User: The target is tetrahydromethanopterin synthesis protein: MIIEVIFSTVGEDGCPNFAPMGVTWGEEELIVRPFRDTHTYRNLIATGCGVANVTDDVLLFAQSALSDPVPPHFAAGQIGSVVLRDVCYWREVVVTEVGGSATRAEILCQVVGQGWRRPFLGFSRAKGAVIEAAILATRLHLHDEGEVEAAFRSYQEIVDKTGGEQEKEAMRYLRDYVRRWAVACAH

The starting nanobody, numbered sequentially along its chain, is: QVQLVESGGGLVQAGDSLRLSCAASGLTFRIYSMGWFRQAPGREREFVASINVVGKTSYGTDSVKGRFAISRDNAKNTMYLQMNSLKPEDTAVYYCAAILAGRSIHNPQYWGQGTQVTVSS

This is the structural model for those sequences.
Amino acid sequence: MIIEVIFSTVGEDGCPNFAPMGVTWGEEELIVRPFRDTHTYRNLIATGCGVANVTDDVLLFAQSALSDPVPPHFAAGQIGSVVLRDVCYWREVVVTEVGGSATRAEILCQVVGQGWRRPFLGFSRAKGAVIEAAILATRLHLHDEGEVEAAFRSYQEIVDKTGGEQEKEAMRYLRDYVRRWAVACAH
Amino acid sequence: QVQLVESGGGLVQAGDSLRLSCAASGLTFRIYSMGWFRQAPGREREFVASINVVGKTSYGTDSVKGRFAISRDNAKNTMYLQMNSLKPEDTAVYYCAAILAGRSIHNPQYWGQGTQVTVSS
């Protein structure tokens, strides 16, 4: 089962990094699959630890997919990494095995700590739509403009029906990004 | 209740080899970075070597690098320091140190009691 998380790592320079990713969620283990040319990969290989943050903050997910925000955070309890301040649940993990292809790693991690701060309330169709929209926004070069427009129209309808202010703000952010990308490509 | 117990020290002659061990208990060994420090009489304690949870090693000086090799065995909760081509200037009390993964070994959370290494001419 793959869970969408914000995965946090800290570089040897002390700089935190927060990246959205799907992680394979085991009972006491995780598998993360970063591309080898990412901060996540470099930090994991250098320090051997990280945090899987389960959050329902889909605005942060969208921002992290398209830029490098450093949201409010605090020190992890067991390892030298950071936990997202606005987190529902988190797992502190230590790298046990590194494999995968030349371009994409497959990193097995052991869970060594966990905690929670607020409930994850359950399924939200609006949050799901934002997650799909954010993923599509990272892949605009792989789709024609009509496909992207149709998908975002469908996601917007779901957000309008079932979303709160955070989901509506996230959709505005993503649609503005797509608009800027389309203008840049037209020139 | 965390204990780091060094062993393998002793009196050796210059040019000899010696292997130190640090047995850890009371902690989940695999999530700790481990290190060796040493202190000669009248001198400040100095960093010798460290090994993190993914096996990445670091050494304090060029003199130590190439002669000493740090390793760990997570199944035995033990860290080692292989010391080759020993010199009289290596004479010191050697300390095991530990800190949680990702933190700086230069500010350890736990220390051992130390083991004496004496290298005679």

Advisor: All structures and binding effects here come from computed models of the complex and its interface, not from measurements.

User: Tell me whether the R30K variant gains or loses affinity for the target.

Advisor: It gains predicted affinity and becomes the working design. In CDR1, R30 only grazes target Q110, whereas K30 rests against target T96. Binder R103 also gains a hydrogen bond to the backbone of target Q78, so the benefit may extend beyond the slimmer lysine's own fit.

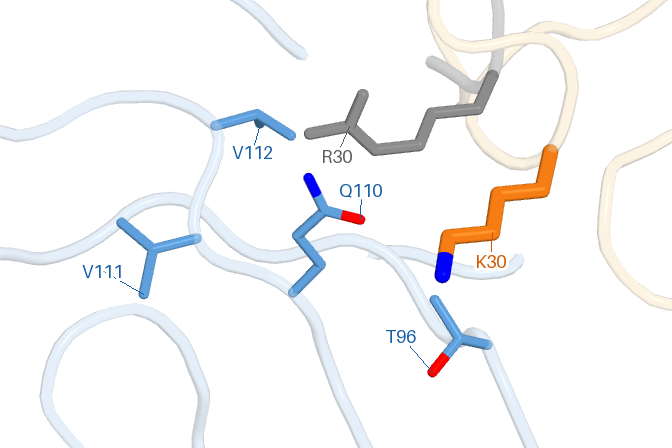
R30K is shown near target T96, Q110 and V112, with the old side chain gray, the new one orange and target residues blue. These views use one predicted model apiece and draw its polar contacts as dashes; a bond that most other predictions lack is treated as absent in the text.

User: If we make I31T/G102D/R103E, do we lose affinity?

Advisor: Yes, predicted affinity falls sharply, and no reliable binding pose emerges. Binder I31 normally contacts target V94 and V112, while R103 hydrogen-bonds to the backbone of target G77 and Q78. Glutamate cannot donate such bonds, a plausible cost, although the three mutations cannot be separated.

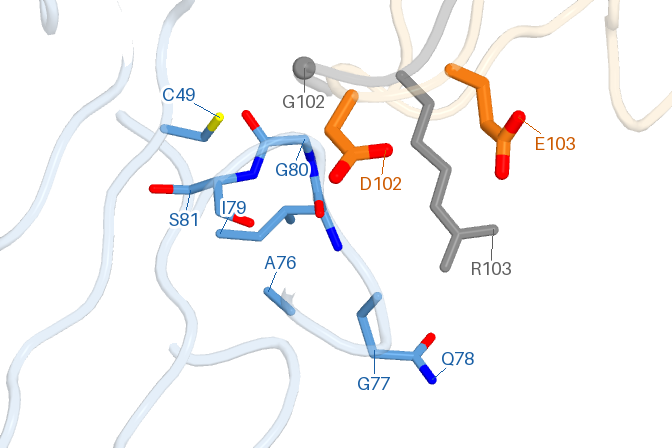
R103E and G102D are overlaid on the earlier pose, near target C49 and A76 through S81.

User: Predict the consequence of I31T alone for target engagement.

Advisor: Probably weaker engagement. The smaller threonine keeps target V94 but loses V112, and binder V53 also loses contact with target V94. Reduced hydrophobic packing is the likely cost in this setting, and the working design stays as it is.

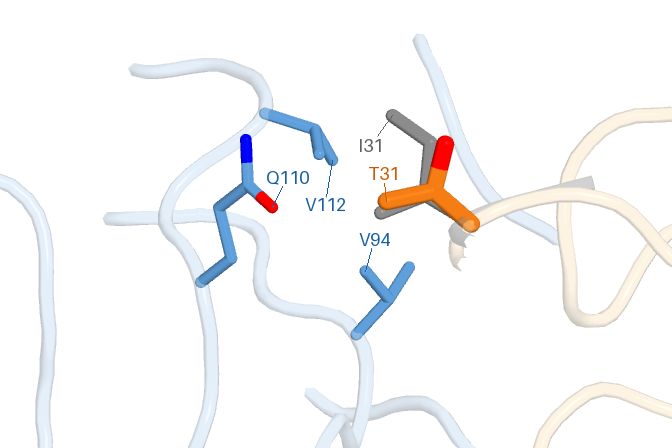
I31T is shown beside target V94, Q110 and V112.

User: Does T28I/I31T/I105V bind the target more tightly than the working design?

Advisor: Yes, it is predicted to bind more tightly, and all three mutations carry forward. T31 now lies against target V94, Q110 and V112. Binder R103 trades its backbone bond with target Q78 for bonds with A76 and I79 and adds contact with G80, while binder V54 loses target I45.

Since I31T alone is unfavorable, one or both companions apparently help. The contacts do not show how: binder position 28 gives up a faint touch on target Q110, and neither I28 nor V105 steadily meets the target.

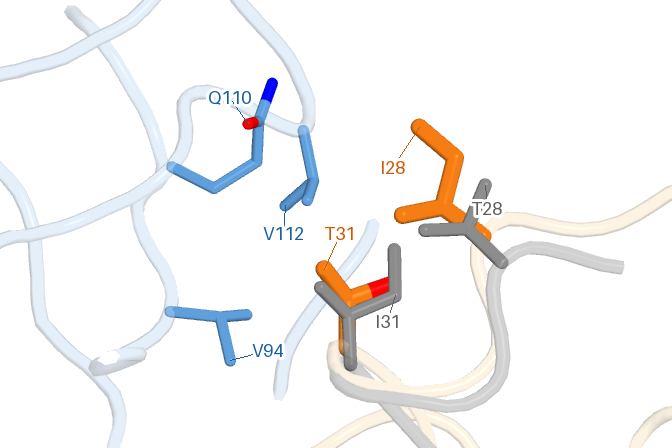
I31T and T28I are shown with target V94, Q110 and V112.

User: Does L100P gain or lose affinity?

Advisor: It loses a great deal of predicted affinity and cannot be placed confidently on the target. L100, in CDR3, leans on target Q78. Proline restricts the backbone and may distort the loop just where binder A101 forms a main-chain hydrogen bond with target G80.

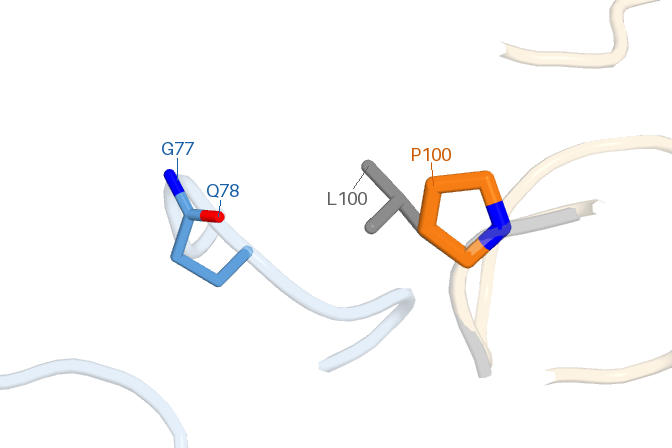
L100P is overlaid on the earlier pose, beside target G77 and Q78.

User: If we make K56R, do we lose affinity?

Advisor: No, predicted affinity stays about the same. Either side chain at this CDR2 position forms a salt bridge with target E12, suggesting that the shared positive charge is what counts. Arginine adds contact with target A46 without a clear benefit, so the working design keeps K56.

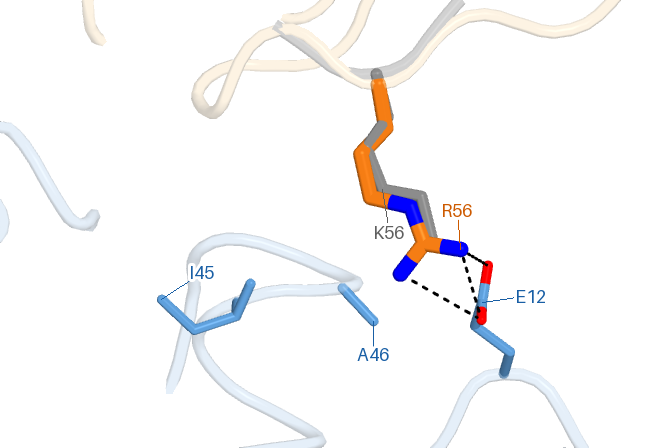
K56R is shown with target E12, I45 and A46.

User: Predict what T31I/V54L/N107R does to target engagement.

Advisor: Probably much weaker engagement. L54 keeps target V95 and adds I45 and G48, but I31 lacks threonine's contact with target V112. Binder position 107 has no stable contact either way. Meanwhile, binder R103 loses its bonds to target A76 and I79 and its packing against G80. Those CDR3 losses may outweigh the larger leucine's extra reach, though no single mutation can be blamed.

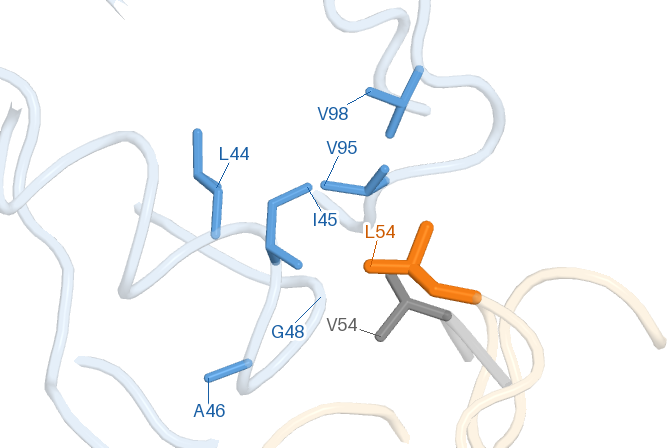
V54L is shown among target residues including I45, G48 and V95.

User: Does V53T/L100M/R103Q bind more tightly than the working design?

Advisor: No, modelled binding is far weaker, with no dependable pose. All three original residues touch the target: V53 at target G48 and V94, L100 at target Q78, and R103 along the target's A76 to G80 loop. Disturbing both nonpolar packing and hydrogen bonding may be too much, but each mutation's share is unknown.

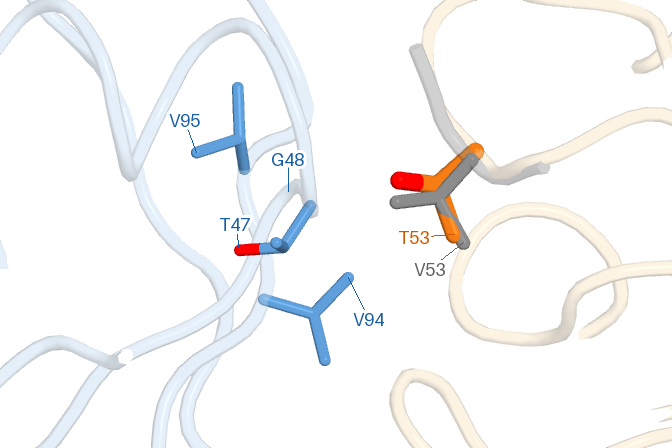
V53T is overlaid on the earlier pose, near target T47, G48, V94 and V95.

User: Tell me whether T31W gains or loses affinity.

Advisor: It is predicted to lose heavily. Of threonine's target partners, tryptophan retains V112 but gives up V94 and Q110. Binder K30 swaps target T96 for a hydrogen bond to Q110, L100 leaves target Q78, and R103 loses its bond to target A76. The bulky ring probably fits poorly and unsettles other contacts.

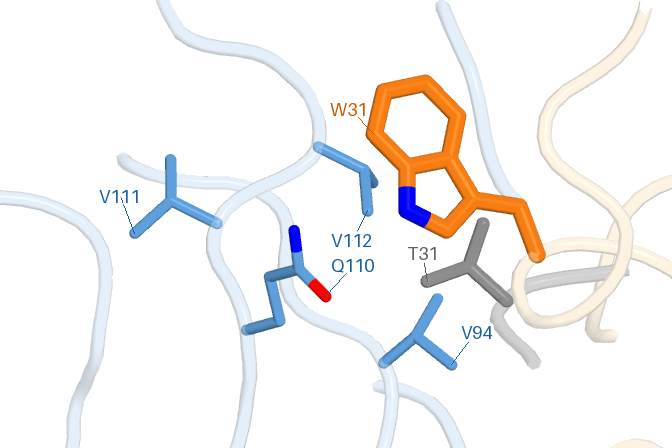
T31W is shown with target V94, Q110, V111 and V112.

User: If we make K30N/K56N/G102N, does affinity fall?

Advisor: Yes, a steep fall is predicted, and the pose is uncertain. Asparagine is shorter than the K30 that reaches target T96, and it lacks the charge that pairs K56 with target E12. It may also crowd the spot where binder G102 skims target T47, C49 and G80. Any of these could contribute.

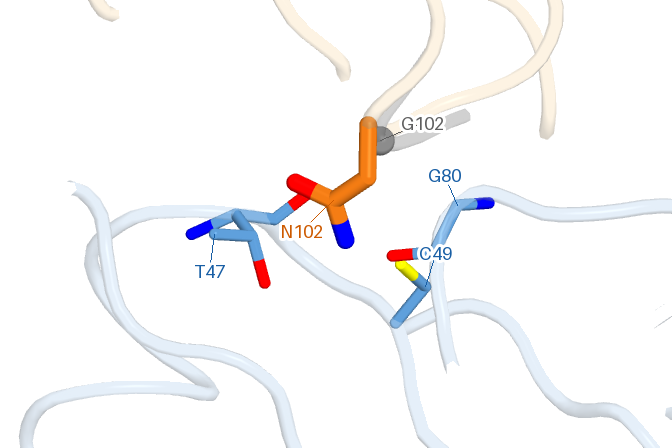
G102N is overlaid on the earlier pose, beside target T47, C49 and G80.

User: What consequence do you predict for engagement with R103H?

Advisor: Probably weaker engagement. Histidine still sits against target I79 and G80, but arginine's hydrogen bonds to the backbone of target A76, G77 and I79 disappear. Binder L100 also loses target Q78. Arginine's long reach and multiple hydrogen-bond donors seem to suit this loop better than packing alone.

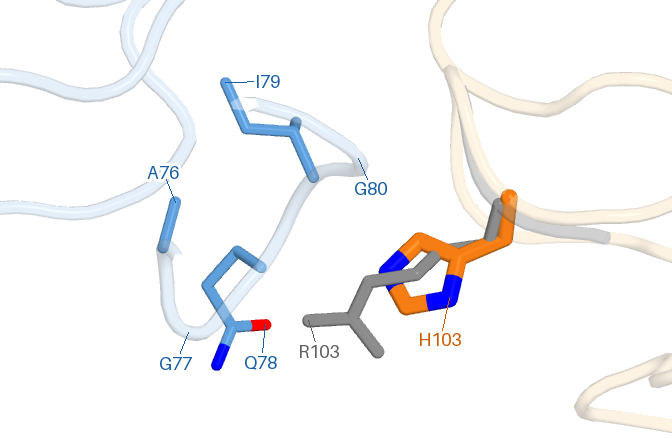
R103H is shown beside target A76 through G80.

User: Is T31A/N52H/L100K a tighter binder than the working design?

Advisor: No, binding is expected to be far weaker. A31 retains only target V112. H52 exchanges asparagine's backbone bond with target A46 for bonding and packing at T47. K100 keeps target Q78 and adds a backbone bond to G77, and binder K30 picks up target Q110. However, binder K56 loses its salt bridge to target E12, and R103 stops packing against target I79. The new contacts apparently do not make up for the lost ones.

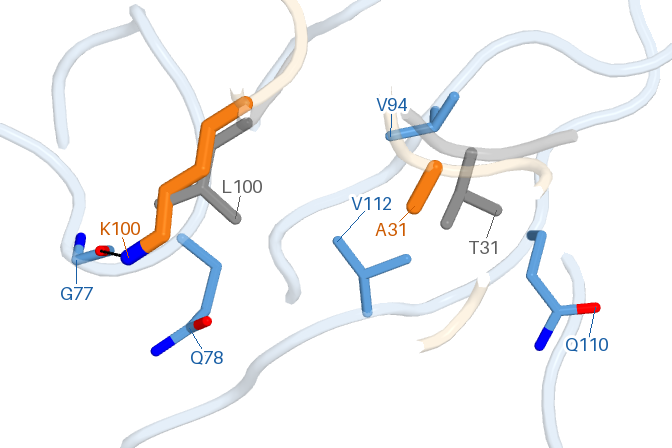
T31A and L100K are shown with target G77, Q78, V94, Q110 and V112.

User: Does T31S/G102R/R103P gain or lose affinity?

Advisor: It suffers a large predicted loss, leaving no trustworthy pose to inspect. Serine removes a methyl group near target V94 and V112, arginine adds bulk where glycine had none, and proline cannot reproduce R103's bonds to the target backbone. Each is a possible cause.

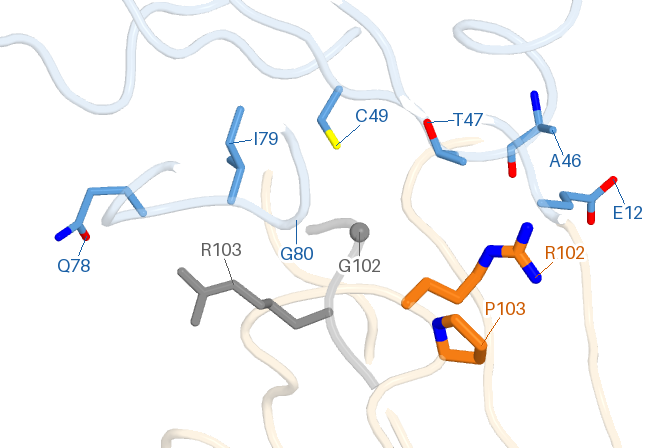
R103P and G102R are overlaid on the earlier pose, near target residues including T47, C49, I79 and G80.

User: If we make T31Q/N52E/R103N, do we lose affinity?

Advisor: Yes, computed affinity drops greatly, and the binder has no convincing placement. Glutamate lacks the amide donor with which N52 can bond to target A46, asparagine may be too short to replace R103, and glutamine may fit poorly against target V94 and V112. This round cannot distinguish these effects.

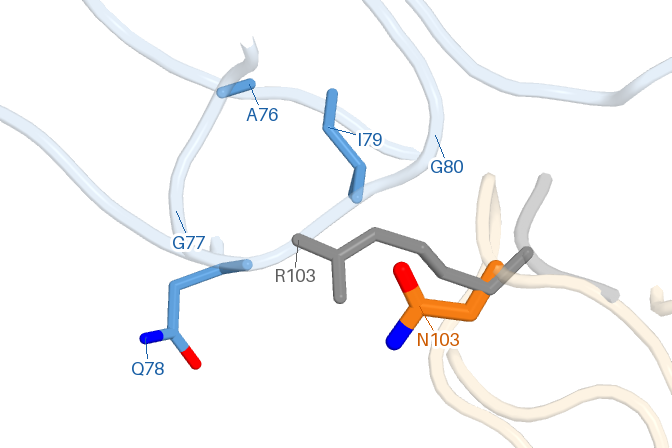
R103N is overlaid on the earlier pose, beside target A76 through G80.

User: Predict the consequence of S33D for target engagement.

Advisor: Probably stronger engagement, and S33D joins the working design. Neither serine nor aspartate at this CDR1 position makes a lasting target contact, so the contacts do not explain the gain. An effect on loop shape or electrostatics is possible.

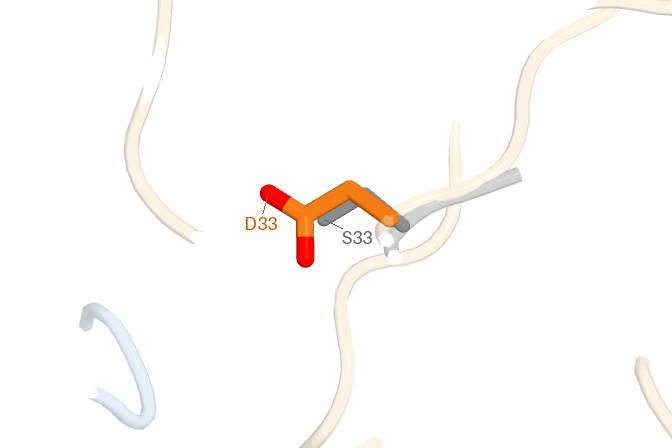
S33D is shown with no target residue close enough to draw.

User: Does V54Q/A101I/R103H bind more tightly than this working design?

Advisor: No, predicted binding is much weaker, without a reliable pose. R103H is already unfavorable alone. In addition, glutamine brings polarity where V54 meets target G48 and V95, and isoleucine adds bulk where A101 bonds to target G80 and touches V94. Either may deepen the loss.

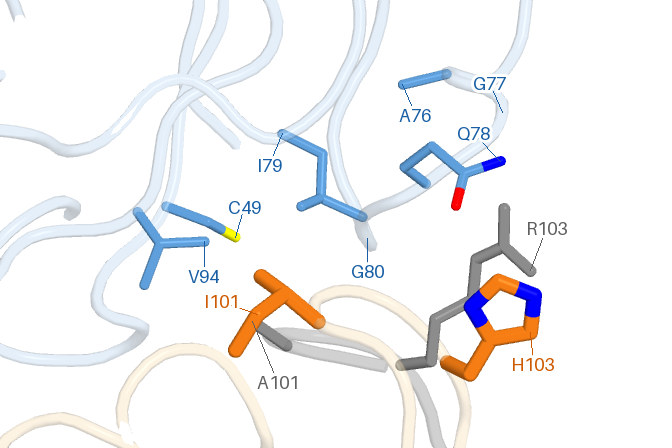
R103H and A101I are overlaid on the earlier pose, near target C49, A76 through G80, and V94.

User: Tell me whether V53T alone gains or loses affinity.

Advisor: It loses much of its predicted affinity. V53 nestles against target G48 and V94, whereas T53 hydrogen-bonds to the backbone of target A46 and the pose shifts. The two side chains are similar in size, which suggests that this site needs valine's nonpolar character.

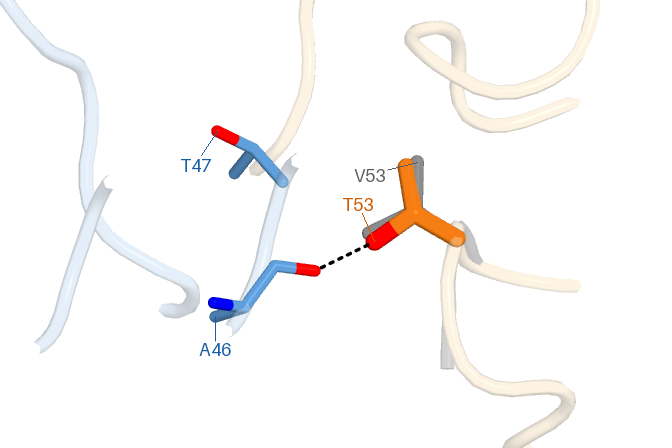
V53T is shown near target A46 and T47, with the old binder overlaid on the new pose.

User: If we make N52F, do we lose affinity?

Advisor: Yes, the predicted loss is large, and no credible pose remains. Phenylalanine cannot make N52's side-chain hydrogen bond to the backbone of target A46, and its ring may crowd that surface. The working design keeps N52.

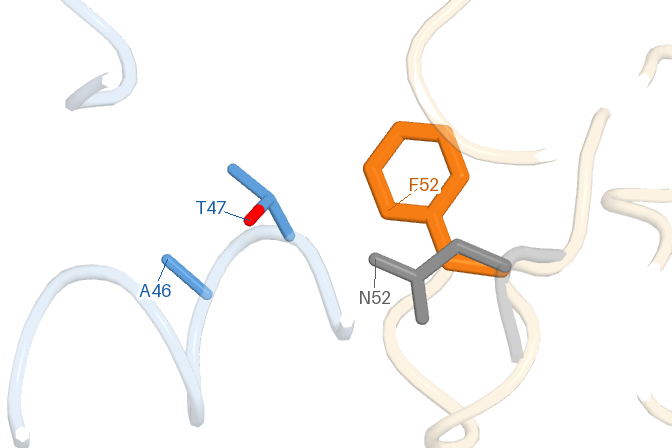
N52F is overlaid on the earlier pose, beside target A46 and T47.

User: Which design is best overall?

Advisor: The T28I/R30K/I31T/S33D/I105V design, which has a confidently modelled interface and is predicted to bind far better than the start. Its sequence is: QVQLVESGGGLVQAGDSLRLSCAASGLIFKTYDMGWFRQAPGREREFVASINVVGKTSYGTDSVKGRFAISRDNAKNTMYLQMNSLKPEDTAVYYCAAILAGRSVHNPQYWGQGTQVTVSS

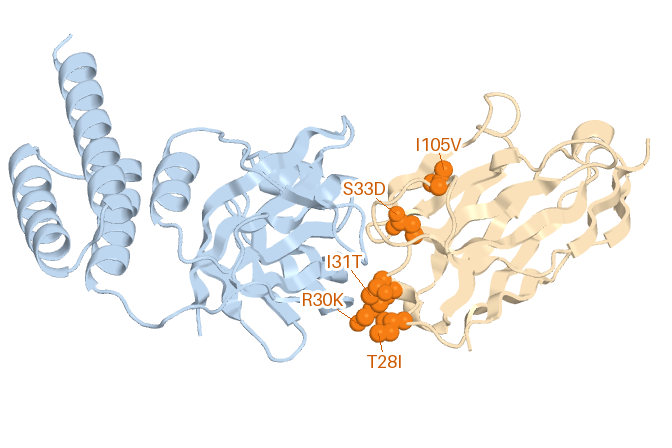
The whole final complex is shown with the target pale blue, the binder pale orange and side chains that differ from the start as orange spheres.

User: What does this target want from a binder?

Advisor: The predictions favor hydrogen bonds to the target backbone combined with compact packing. In CDR3, they favor R103 donating bonds to target A76, G77 and I79, a small A101 pairing with the backbone of target G80, and L100 against target Q78. In CDR2, they favor the N52 amide at target A46, nonpolar V53 and V54 over target G48, V94 and V95, and lysine or arginine at 56 opposite target E12. In CDR1, they favor K30 against target T96 and T31 against target V94, Q110 and V112, although threonine comes out ahead only alongside T28I/I105V. Binder D33 helps without a steady contact.

The predictions argue against tryptophan at binder position 31, phenylalanine at 52, polar threonine at 53, proline at 100 and replacing R103. Keeping G102 looks prudent, though its replacements appear only in combinations. New local contacts are not favored when they come at the expense of R103's hold on the target loop.